The target is a DNA ligase, or possibly one domain of it, from a tailed phage of the class Caudoviricetes. The site is a largely helical surface that includes the stretch leading to its C-terminus, and the binder is an antibody Fv.

Target sequence: MARPSTPKMPVSKTLISEVLQRVSNAKTKAAKVEILQEYKSPALTKILLCNFAKSIGFVFPSGETPYTPSERPAGVEHQLLFTEHRMIDKMITKTVNGVTLYGCSGAPKPRIQQIKKEQLWIQLLEVLHADEAAILDAIKDKQLHKRYKITRQNVIDAFPELGLQDE

Starting design: VH: QVQLVQSGAEVKKPGASVKVSCKASGYTFTKYVLHWVRQAPGQGLEWVGWINPKSGKTFYAQKFRGRVTMTRDTSISTAYMELSRLRSDDTAVYYCARLPVILMDPDDAYWGRGTLVTVSS VL: QAVLTQPPSVSGAPGQRVTISCTGSSSNIGAFLGFHWYQQLPGTAPKLLIYGDDLRPSGVPDRFSGSKSGTSASLAITGLQAEDEADYYCQSAGNYSPDWVFGGGTQLTVL

Folding the sequences together gives this model.
């Protein structure tokens, strides 16, 4: 899985919520950017894109999703955003010049019926670690700021490939 | 039209420094990250690093850390790359470029014409 | 340590189809930004040919196409023409580092 020569977090063990909490607790903008870059992963970048990009939206109503958070204790197997972030693409749209496209890559038509997306959304939230499910529900409404002190500019400086700076 | 106009060719001796400029026009300079990419004669493209002109934040490829400095002057929409302690294997064409990002669609890339830097005794 | 590997050269006759591969490690590169492809004619700056794995910018003929399968990206050129003789580069960003990475390049010869 990961492997590169640069020291990285173990493949499966650090929750996205733990990464975001460390970024939130950092005392300078420079430190926040360094932590974001140190813990870069496809899951982290997808979560931040979905929360901060104005052109990205979820296909679900605003407001808390009615799911039953996992009650499994620490150390019991959960599904993790590290592996499950690809499901997010089934749940989002991208607006380009007034045109609605589907998924991060921008398909012209939805690939999954709306009722199936709603079922998958609830199922995903219920199998994830509770702290990661809370992140997904927060980013659905662009509310990550209620949980973590992370600004749009922090993400722009960490991950220019997202294109957040140009709206 | 988007244009990236680079400074002219340079000839340097080993151990010297070179500073290449890239003047942007046709778009809001601070909205887009600029990359520096080099190409030695007969060789492939090699990424050197990027600068965010709005914040001044940079990130450099590991090979160049400690020798490269990227800066900008937003008042004249110009980015700079300075490479120090030059060696003969730094001889290359140095490009500035705007490269595709996720949220742009349709996505475009814009390259300067390149600046040849020759390092010889 | 993200690396993109391309064959050093490929060739084809006019009218034929050629493909150029670009392989990264499955965990290191290309999962989010996708793969971009550039054409470089002799003596010129690179030109964007494909972005985001398979999207063509305006002005690029549809005989150029891109795809991704597993850990590899591929550029296909159909109806090969003499003017396609150039160097081709794939490019992406690291999955786990802020690095941007170009492949080593592929020299296409039209026979």
């Amino acid at each position: 899985m990961a492997r590169p020569s640069t020291p990285k977090m173990p493949v499966s063990k650090t929750l996205i919520s733990e990464v975001l909490q460390r970024v939130s607790n950092a005392k300078t903008k420079a430190a926040k950017v360094e932590i974001l870059q140190e813990y870069k992963s496809p899951a982290l970048t997808k979560i931040l894109l979905c929360n901060f990009a104005k052109s990205i939206g979820f296909v679900f109503p605003s407001g808390e999703t009615p799911y039953t958070p996992s009650e499994r204790p620490a150390g019991v197997e959960h599904q993790l955003l590290f592996t499950e972030h690809r499901m997010i693409d089934k749940m989002i749209t991208k607006t380009v010049n007034g045109v609605t496209l589907y998924g991060c890559s921008g398909a012209p038509k939805p690939r999954i019926q709306q009722i199936k997306k709603e079922q998958l959304w609830i199922q995903l939230l219920e199998v994830l670690h509770a702290d990661e499910a809370a992140i997904l529900d927060a980013i659905k409404d662009k509310q990550l700021h209620k949980r973590y002190k992370i600004t749009r500019q922090n993400v722009i400086d960490a991950f220019p490939e997202l294109g957040l700076q140009d709206e | 039209q988007v244009q990236l106009v680079q400074s002219g060719a340079e000839v340097k001796k080993p151990g010297a420094s070179v500073k290449v400029s890239c003047k942007a026009s046709g778009y809001t300079f601070t909205k887009y990250v600029l990359h520096w990419v080099r190409q030695a004669p007969g060789q492939g493209l090699e990424w050197v690093g990027w600068i965010n002109p709005k914040s001044g934040k940079t990130f450099y490829a590991q090979k160049f850390r400690g020798r490269v400095t990227m800066t900008r002057d937003t008042s004249i929409s110009t980015a700079y790359m300075e490479l120090s302690r030059l060696r003969s294997d730094d001889t290359a064409v140095y490009y500035c470029a705007r490269l595709p990002v996720i949220l742009m669609d349709p996505d475009d890339a814009y390259w300067g014409r390149g600046t040849l830097v020759t390092v010889s005794s | 340590q993200a690396v993109l590997t391309q064959p050093p050269s490929v060739s084809g006759a006019p009218g034929q189809r050629v493909t150029i591969s670009c392989t990264g490690s499955s965990s290191n590169i290309g999962a989010f930004l996708g793969f971009h492809w550039y054409q470089q004619l002799p003596g010129t700056a690179p030109k964007l040919l494909i972005y985001g794995d398979d999207l063509r910018p305006s002005g690029v003929p549809d005989r150029f196409s891109g795809s991704k399968s597993g850990t590899s990206a591929s550029l296909a050129i159909t109806g090969l023409q003499a003017e396609d003789e150039a160097d081709y580069y794939c490019q992406s960003a690291g999955n786990y580092s802020p690095d941007w990475v170009f492949g080593g390049g592929t020299q296409l010869t039209v026979l």

All structures and outcomes described here are computed predictions that have not been tested by experiment. Residues are numbered sequentially along each chain, not by an antibody scheme. Each variant is made from, and compared with, the best design so far, called the baseline.

The first variant has arginine in place of light-chain Tyr96, a CDR-L3 residue that rests against target Ser41, Pro42 and Phe82. The substitution is predicted to weaken binding greatly. No reliable binding arrangement emerges, perhaps because a flexible, charged side chain is a poor match for proline and phenylalanine rings.

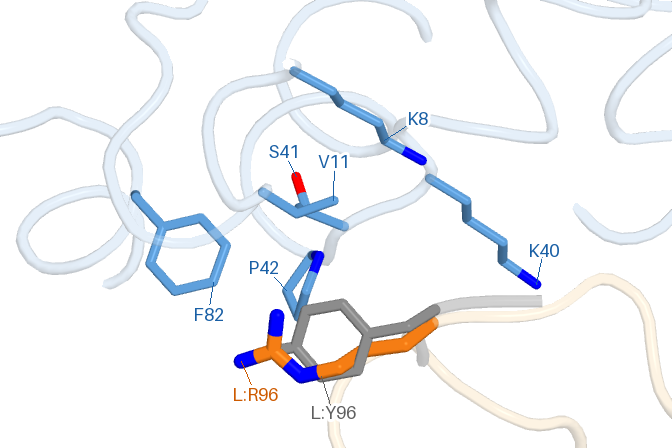
Arginine (orange) in place of light-chain Tyr96 (gray), with target residues including Ser41, Pro42 and Phe82 in blue. Throughout, dashed lines are the polar contacts of just the one model drawn; only those that persist from model to model count as bonds in the text.

Valine in place of light-chain Tyr96 offers the same patch a small, nonpolar side chain. In silico, affinity declines sharply relative to the baseline. The antibody's placement is again uncertain, which suggests that hydrophobicity cannot make up for the reach and flat face of tyrosine.

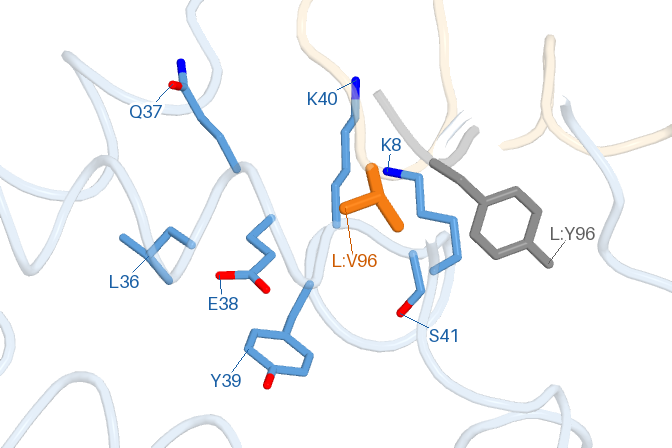
Valine in place of light-chain Tyr96, overlaid on the baseline pose, with target residues including Gln37, Lys40 and Ser41.

The next variant has tyrosine in place of heavy-chain Leu103. This CDR-H3 leucine lies among target Leu49, Ala53, Leu162, Gly163 and Leu164, and shares a backbone hydrogen bond with Leu162. The substitution appears highly detrimental to predicted binding. No dependable complex is obtained, possibly because the longer, rigid ring does not fit the hydrophobic space that leucine fills.

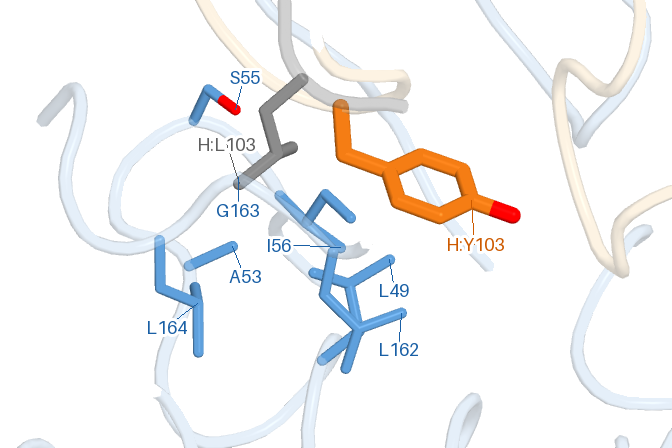
Tyrosine in place of heavy-chain Leu103, with target Leu49, Ala53, Leu162 and Leu164.

In CDR-H2, arginine is evaluated in place of heavy-chain Asn52, which hydrogen-bonds to target Asp157 and Gln165. This variant is expected to bind far more weakly than the baseline. Arginine forms a salt bridge with Asp157 and touches target Ile156, but it does not bond to Gln165. Heavy-chain Thr30 and Lys31 also lose their backbone bonds to Gln165, and heavy-chain Ser55 its bond to Asp157. The charge pair apparently cannot repay the disruption of a network built around a short side chain.

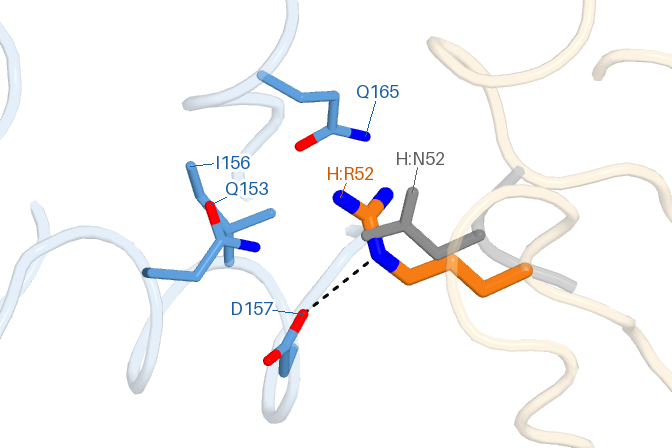
Arginine in place of heavy-chain Asn52, with target Gln153, Ile156, Asp157 and Gln165.

Isoleucine in place of heavy-chain Lys54, which grazes target Gln153 and Gln165 from CDR-H2, is combined with aspartate in place of light-chain Tyr96, the ring against target Pro42 and Phe82. Together they are predicted to weaken binding severely, and the pose is unresolved. Loss of the tyrosine is a plausible cause given the earlier variants, although neither substitution is tested alone.

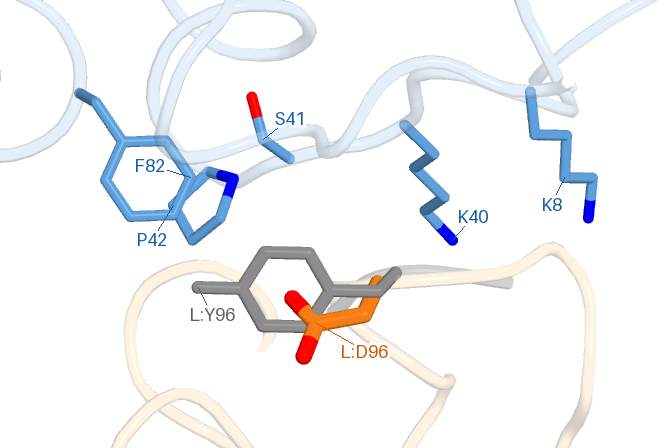
Aspartate in place of light-chain Tyr96, with target Lys40, Ser41, Pro42 and Phe82.

Another pair puts arginine in place of heavy-chain Lys31 in CDR-H1, whose backbone bonds to target Gln165, and tyrosine in place of heavy-chain Ser55 in CDR-H2, which bonds to target Asp157. Computed affinity declines relative to the baseline. Arginine meets target Asp166 and bonds to its backbone, while tyrosine contacts and bonds to target Gln153. However, heavy-chain Thr30 loses Gln165, and heavy-chain Asn52 loses both Asp157 and Gln165. These losses may outweigh the gains, but cannot be assigned to either substitution.

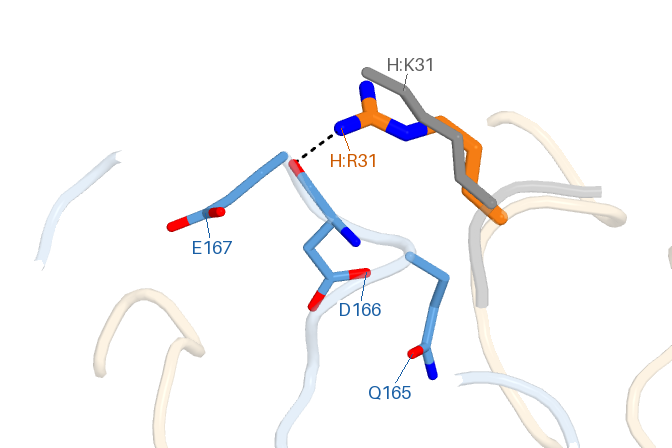
Arginine in place of heavy-chain Lys31, with target Gln165, Asp166 and Glu167.

Arginine in place of light-chain Trp100 changes a CDR-L3 residue that lies against target Glu161. It appears strongly detrimental to modelled binding, with no well-defined complex. Although arginine could in principle pair with glutamate, the broad indole ring probably supplies packing or loop support that charge cannot replace.

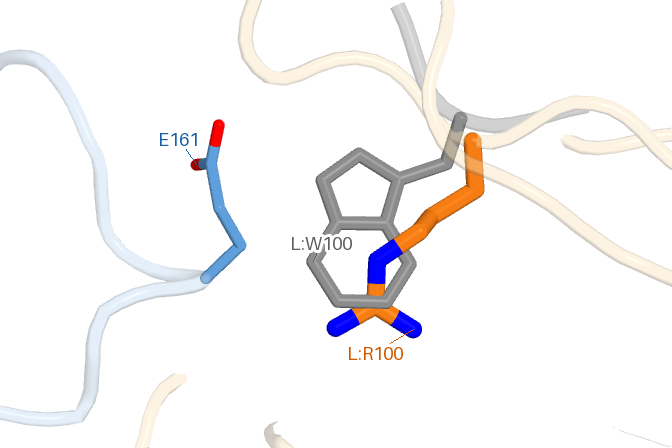
Arginine in place of light-chain Trp100, overlaid on the baseline pose, with target Glu161.

Asparagine is then evaluated in place of heavy-chain Ser55, a hydrogen-bond partner of target Asp157. This variant is predicted to bind more weakly than the baseline. The bond to Asp157 survives, and light-chain Phe32 gains contact with target Pro42, but heavy-chain Thr30, Lys31 and Asn52 all lose their bonds to target Gln165. As in the variant carrying tyrosine here, a larger side chain may shift the neighbouring loops.

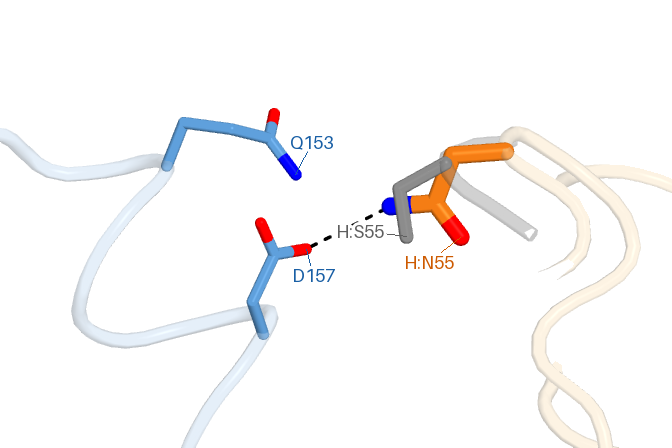
Asparagine in place of heavy-chain Ser55, with target Gln153 and Asp157.

Threonine in place of light-chain Ala93 alters a CDR-L3 position with no persistent target contact. The substitution is predicted to strengthen binding, and this variant becomes the baseline. Threonine only brushes target Lys40 and Glu161, so direct contacts do not explain the gain; its branched side chain may help to steady the loop.

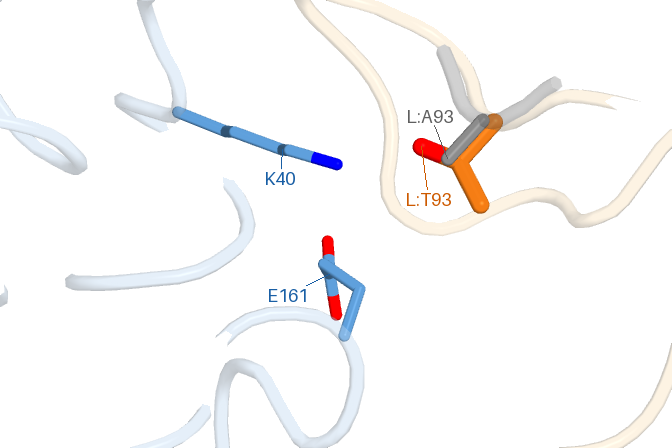
Threonine in place of light-chain Ala93, with target Lys40 and Glu161.

On this background, leucine in place of heavy-chain Trp50 accompanies glutamine in place of light-chain Phe32. The CDR-H2 tryptophan covers target Pro160, and the CDR-L1 phenylalanine lies along target Thr45, Lys46 and Leu49. In silico, affinity falls below that of the baseline. Leucine still reaches Pro160, while glutamine touches Lys46 and bonds to Thr45 and the backbone of target Pro42, but leaves Leu49. Heavy-chain Phe59 replaces heavy-chain Val33 against Pro160, heavy-chain Leu103 gains target Ile56, and light-chain Pro98 loses target Gln37. Reduced aromatic packing is a reasonable explanation, though the two substitutions cannot be separated.

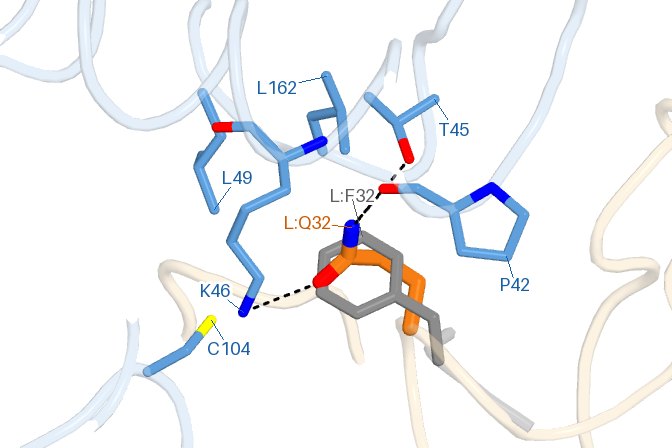
Glutamine in place of light-chain Phe32, with target Pro42, Thr45, Lys46 and Leu49.

Phenylalanine in place of heavy-chain Tyr32 removes the hydroxyl from a CDR-H1 ring that leans on target Asp166. The change appears essentially inconsequential for predicted binding and is not carried forward. The ring keeps its contact, suggesting that the hydroxyl contributes little.

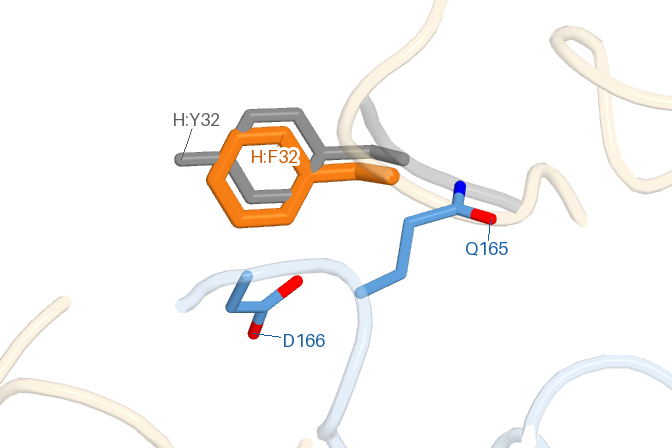
Phenylalanine in place of heavy-chain Tyr32, with target Gln165 and Asp166.

Valine is next evaluated in place of both heavy-chain Leu103, seated among target Leu49, Leu162 and Leu164, and light-chain Tyr96, beside target Pro42 and Phe82. This variant is expected to bind far more weakly than the baseline. The antibody adopts a different pose, in which heavy-chain Val103 has no lasting contact and light-chain Val96 meets target Gly163 and Glu167. Shortening both probably removes anchors of the original orientation, but the light-chain substitution is already damaging alone, so the heavy-chain contribution is unknown.

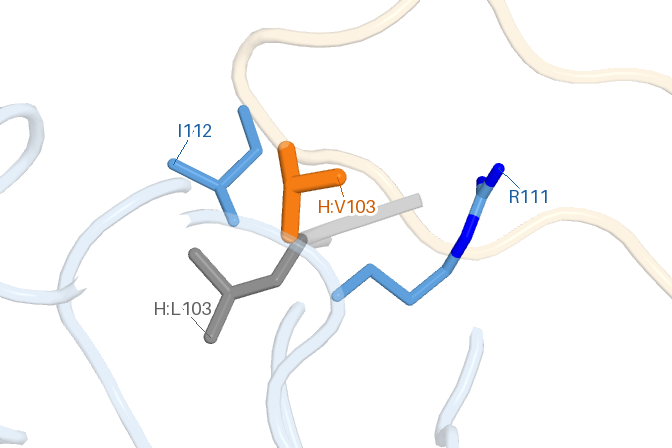
Valine in place of heavy-chain Leu103, with the baseline antibody overlaid on the variant's pose and target Arg111 and Ile112 drawn.

Tyrosine in place of heavy-chain Ile102 enlarges a CDR-H3 residue that touches target Leu162 and shares a backbone hydrogen bond with target Glu161. The substitution is predicted to strengthen binding and joins light-chain Thr93 in the baseline. Tyrosine retains both interactions and extends to target Leu49 and Lys94. Its backbone bonds to Lys94 and its hydroxyl to the backbone of target Cys104. There seems to be room here for a ring that covers nonpolar surface and delivers a polar tip beyond it.

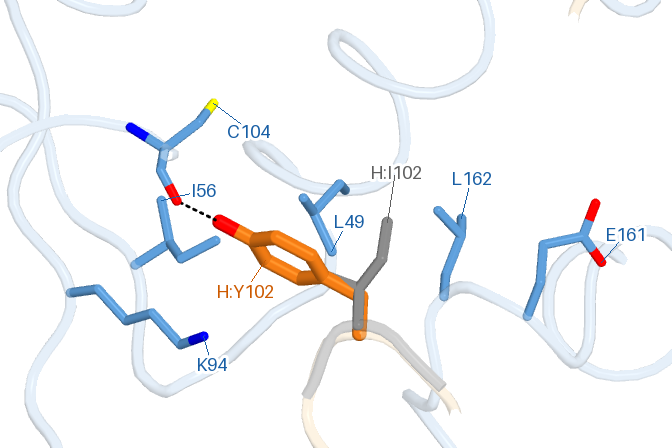
Tyrosine in place of heavy-chain Ile102, with target Leu49, Lys94, Cys104, Glu161 and Leu162.

Serine in place of heavy-chain Met104 shortens a CDR-H3 residue in only marginal contact with target Asp166. Computed affinity drops steeply relative to the baseline, and the antibody cannot be placed with confidence. So slight a contact does not account for this; methionine may instead support the conformation of the loop.

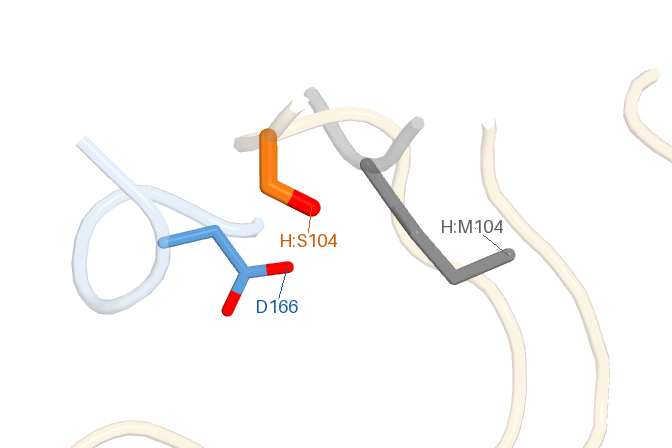
Serine in place of heavy-chain Met104, overlaid on the baseline pose, with target Asp166.

Threonine in place of heavy-chain Val101, which contacts target Glu161 and Gly163 from CDR-H3, is paired with aspartate in place of light-chain Gly94, whose backbone bonds to target Lys40 from CDR-L3. The pair appears beneficial to predicted binding, and both are retained. Threonine, similar in shape to valine, preserves the packing and adds a hydrogen bond to target Asp166. Aspartate keeps the backbone bond and may complement the charge of Lys40, although no salt bridge is seen. Either substitution, or both, could be responsible.

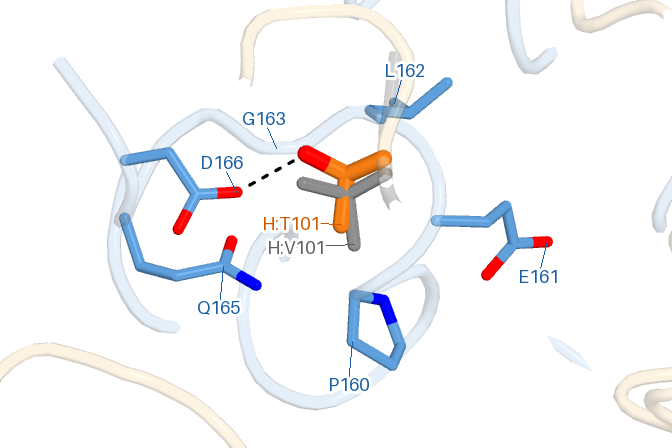
Threonine in place of heavy-chain Val101, with target Glu161, Gly163 and Asp166.

The best design overall thus carries heavy-chain Thr101 and Tyr102 with light-chain Thr93 and Asp94. It is predicted to bind far better than the starting design, through a confidently modelled interface.

Final design: VH: QVQLVQSGAEVKKPGASVKVSCKASGYTFTKYVLHWVRQAPGQGLEWVGWINPKSGKTFYAQKFRGRVTMTRDTSISTAYMELSRLRSDDTAVYYCARLPTYLMDPDDAYWGRGTLVTVSS VL: QAVLTQPPSVSGAPGQRVTISCTGSSSNIGAFLGFHWYQQLPGTAPKLLIYGDDLRPSGVPDRFSGSKSGTSASLAITGLQAEDEADYYCQSTDNYSPDWVFGGGTQLTVL

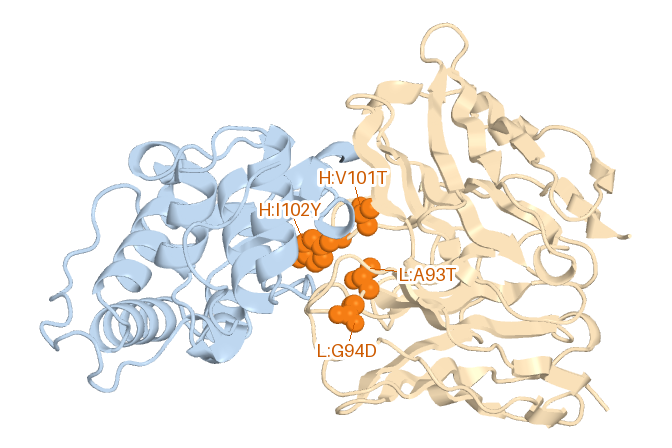
The final complex, with the target pale blue, the antibody pale orange and the side chains that differ from the start as orange spheres.

For this target, the predictions favor an interface carried by CDR-H3 and CDR-L3. In the heavy chain, Tyr102 and Leu103 pair with the backbone of target Glu161 and Leu162 and cover the hydrophobic surface around target Leu49. Position 102 rewards a long aromatic side chain with a polar tip, whereas position 103 prefers leucine to that same ring. In the light chain, the predictions favor aromatic Tyr96 against target Pro42 and Phe82, Trp100 against target Glu161, and threonine at position 93. Heavy-chain Thr101 with light-chain Asp94 is supported only as a pair, as is keeping the rings of heavy-chain Trp50 and light-chain Phe32. Near target Asp157, the short polar side chains of heavy-chain Asn52 and Ser55 are preferred.

The predictions argue against enlarging those polar residues, trading the light-chain contact rings for small or charged side chains, and shortening heavy-chain Met104 to serine merely because it makes little contact. New hydrogen bonds accompany predicted gains where the surrounding interactions are largely preserved, but not where they displace an existing network or aromatic packing.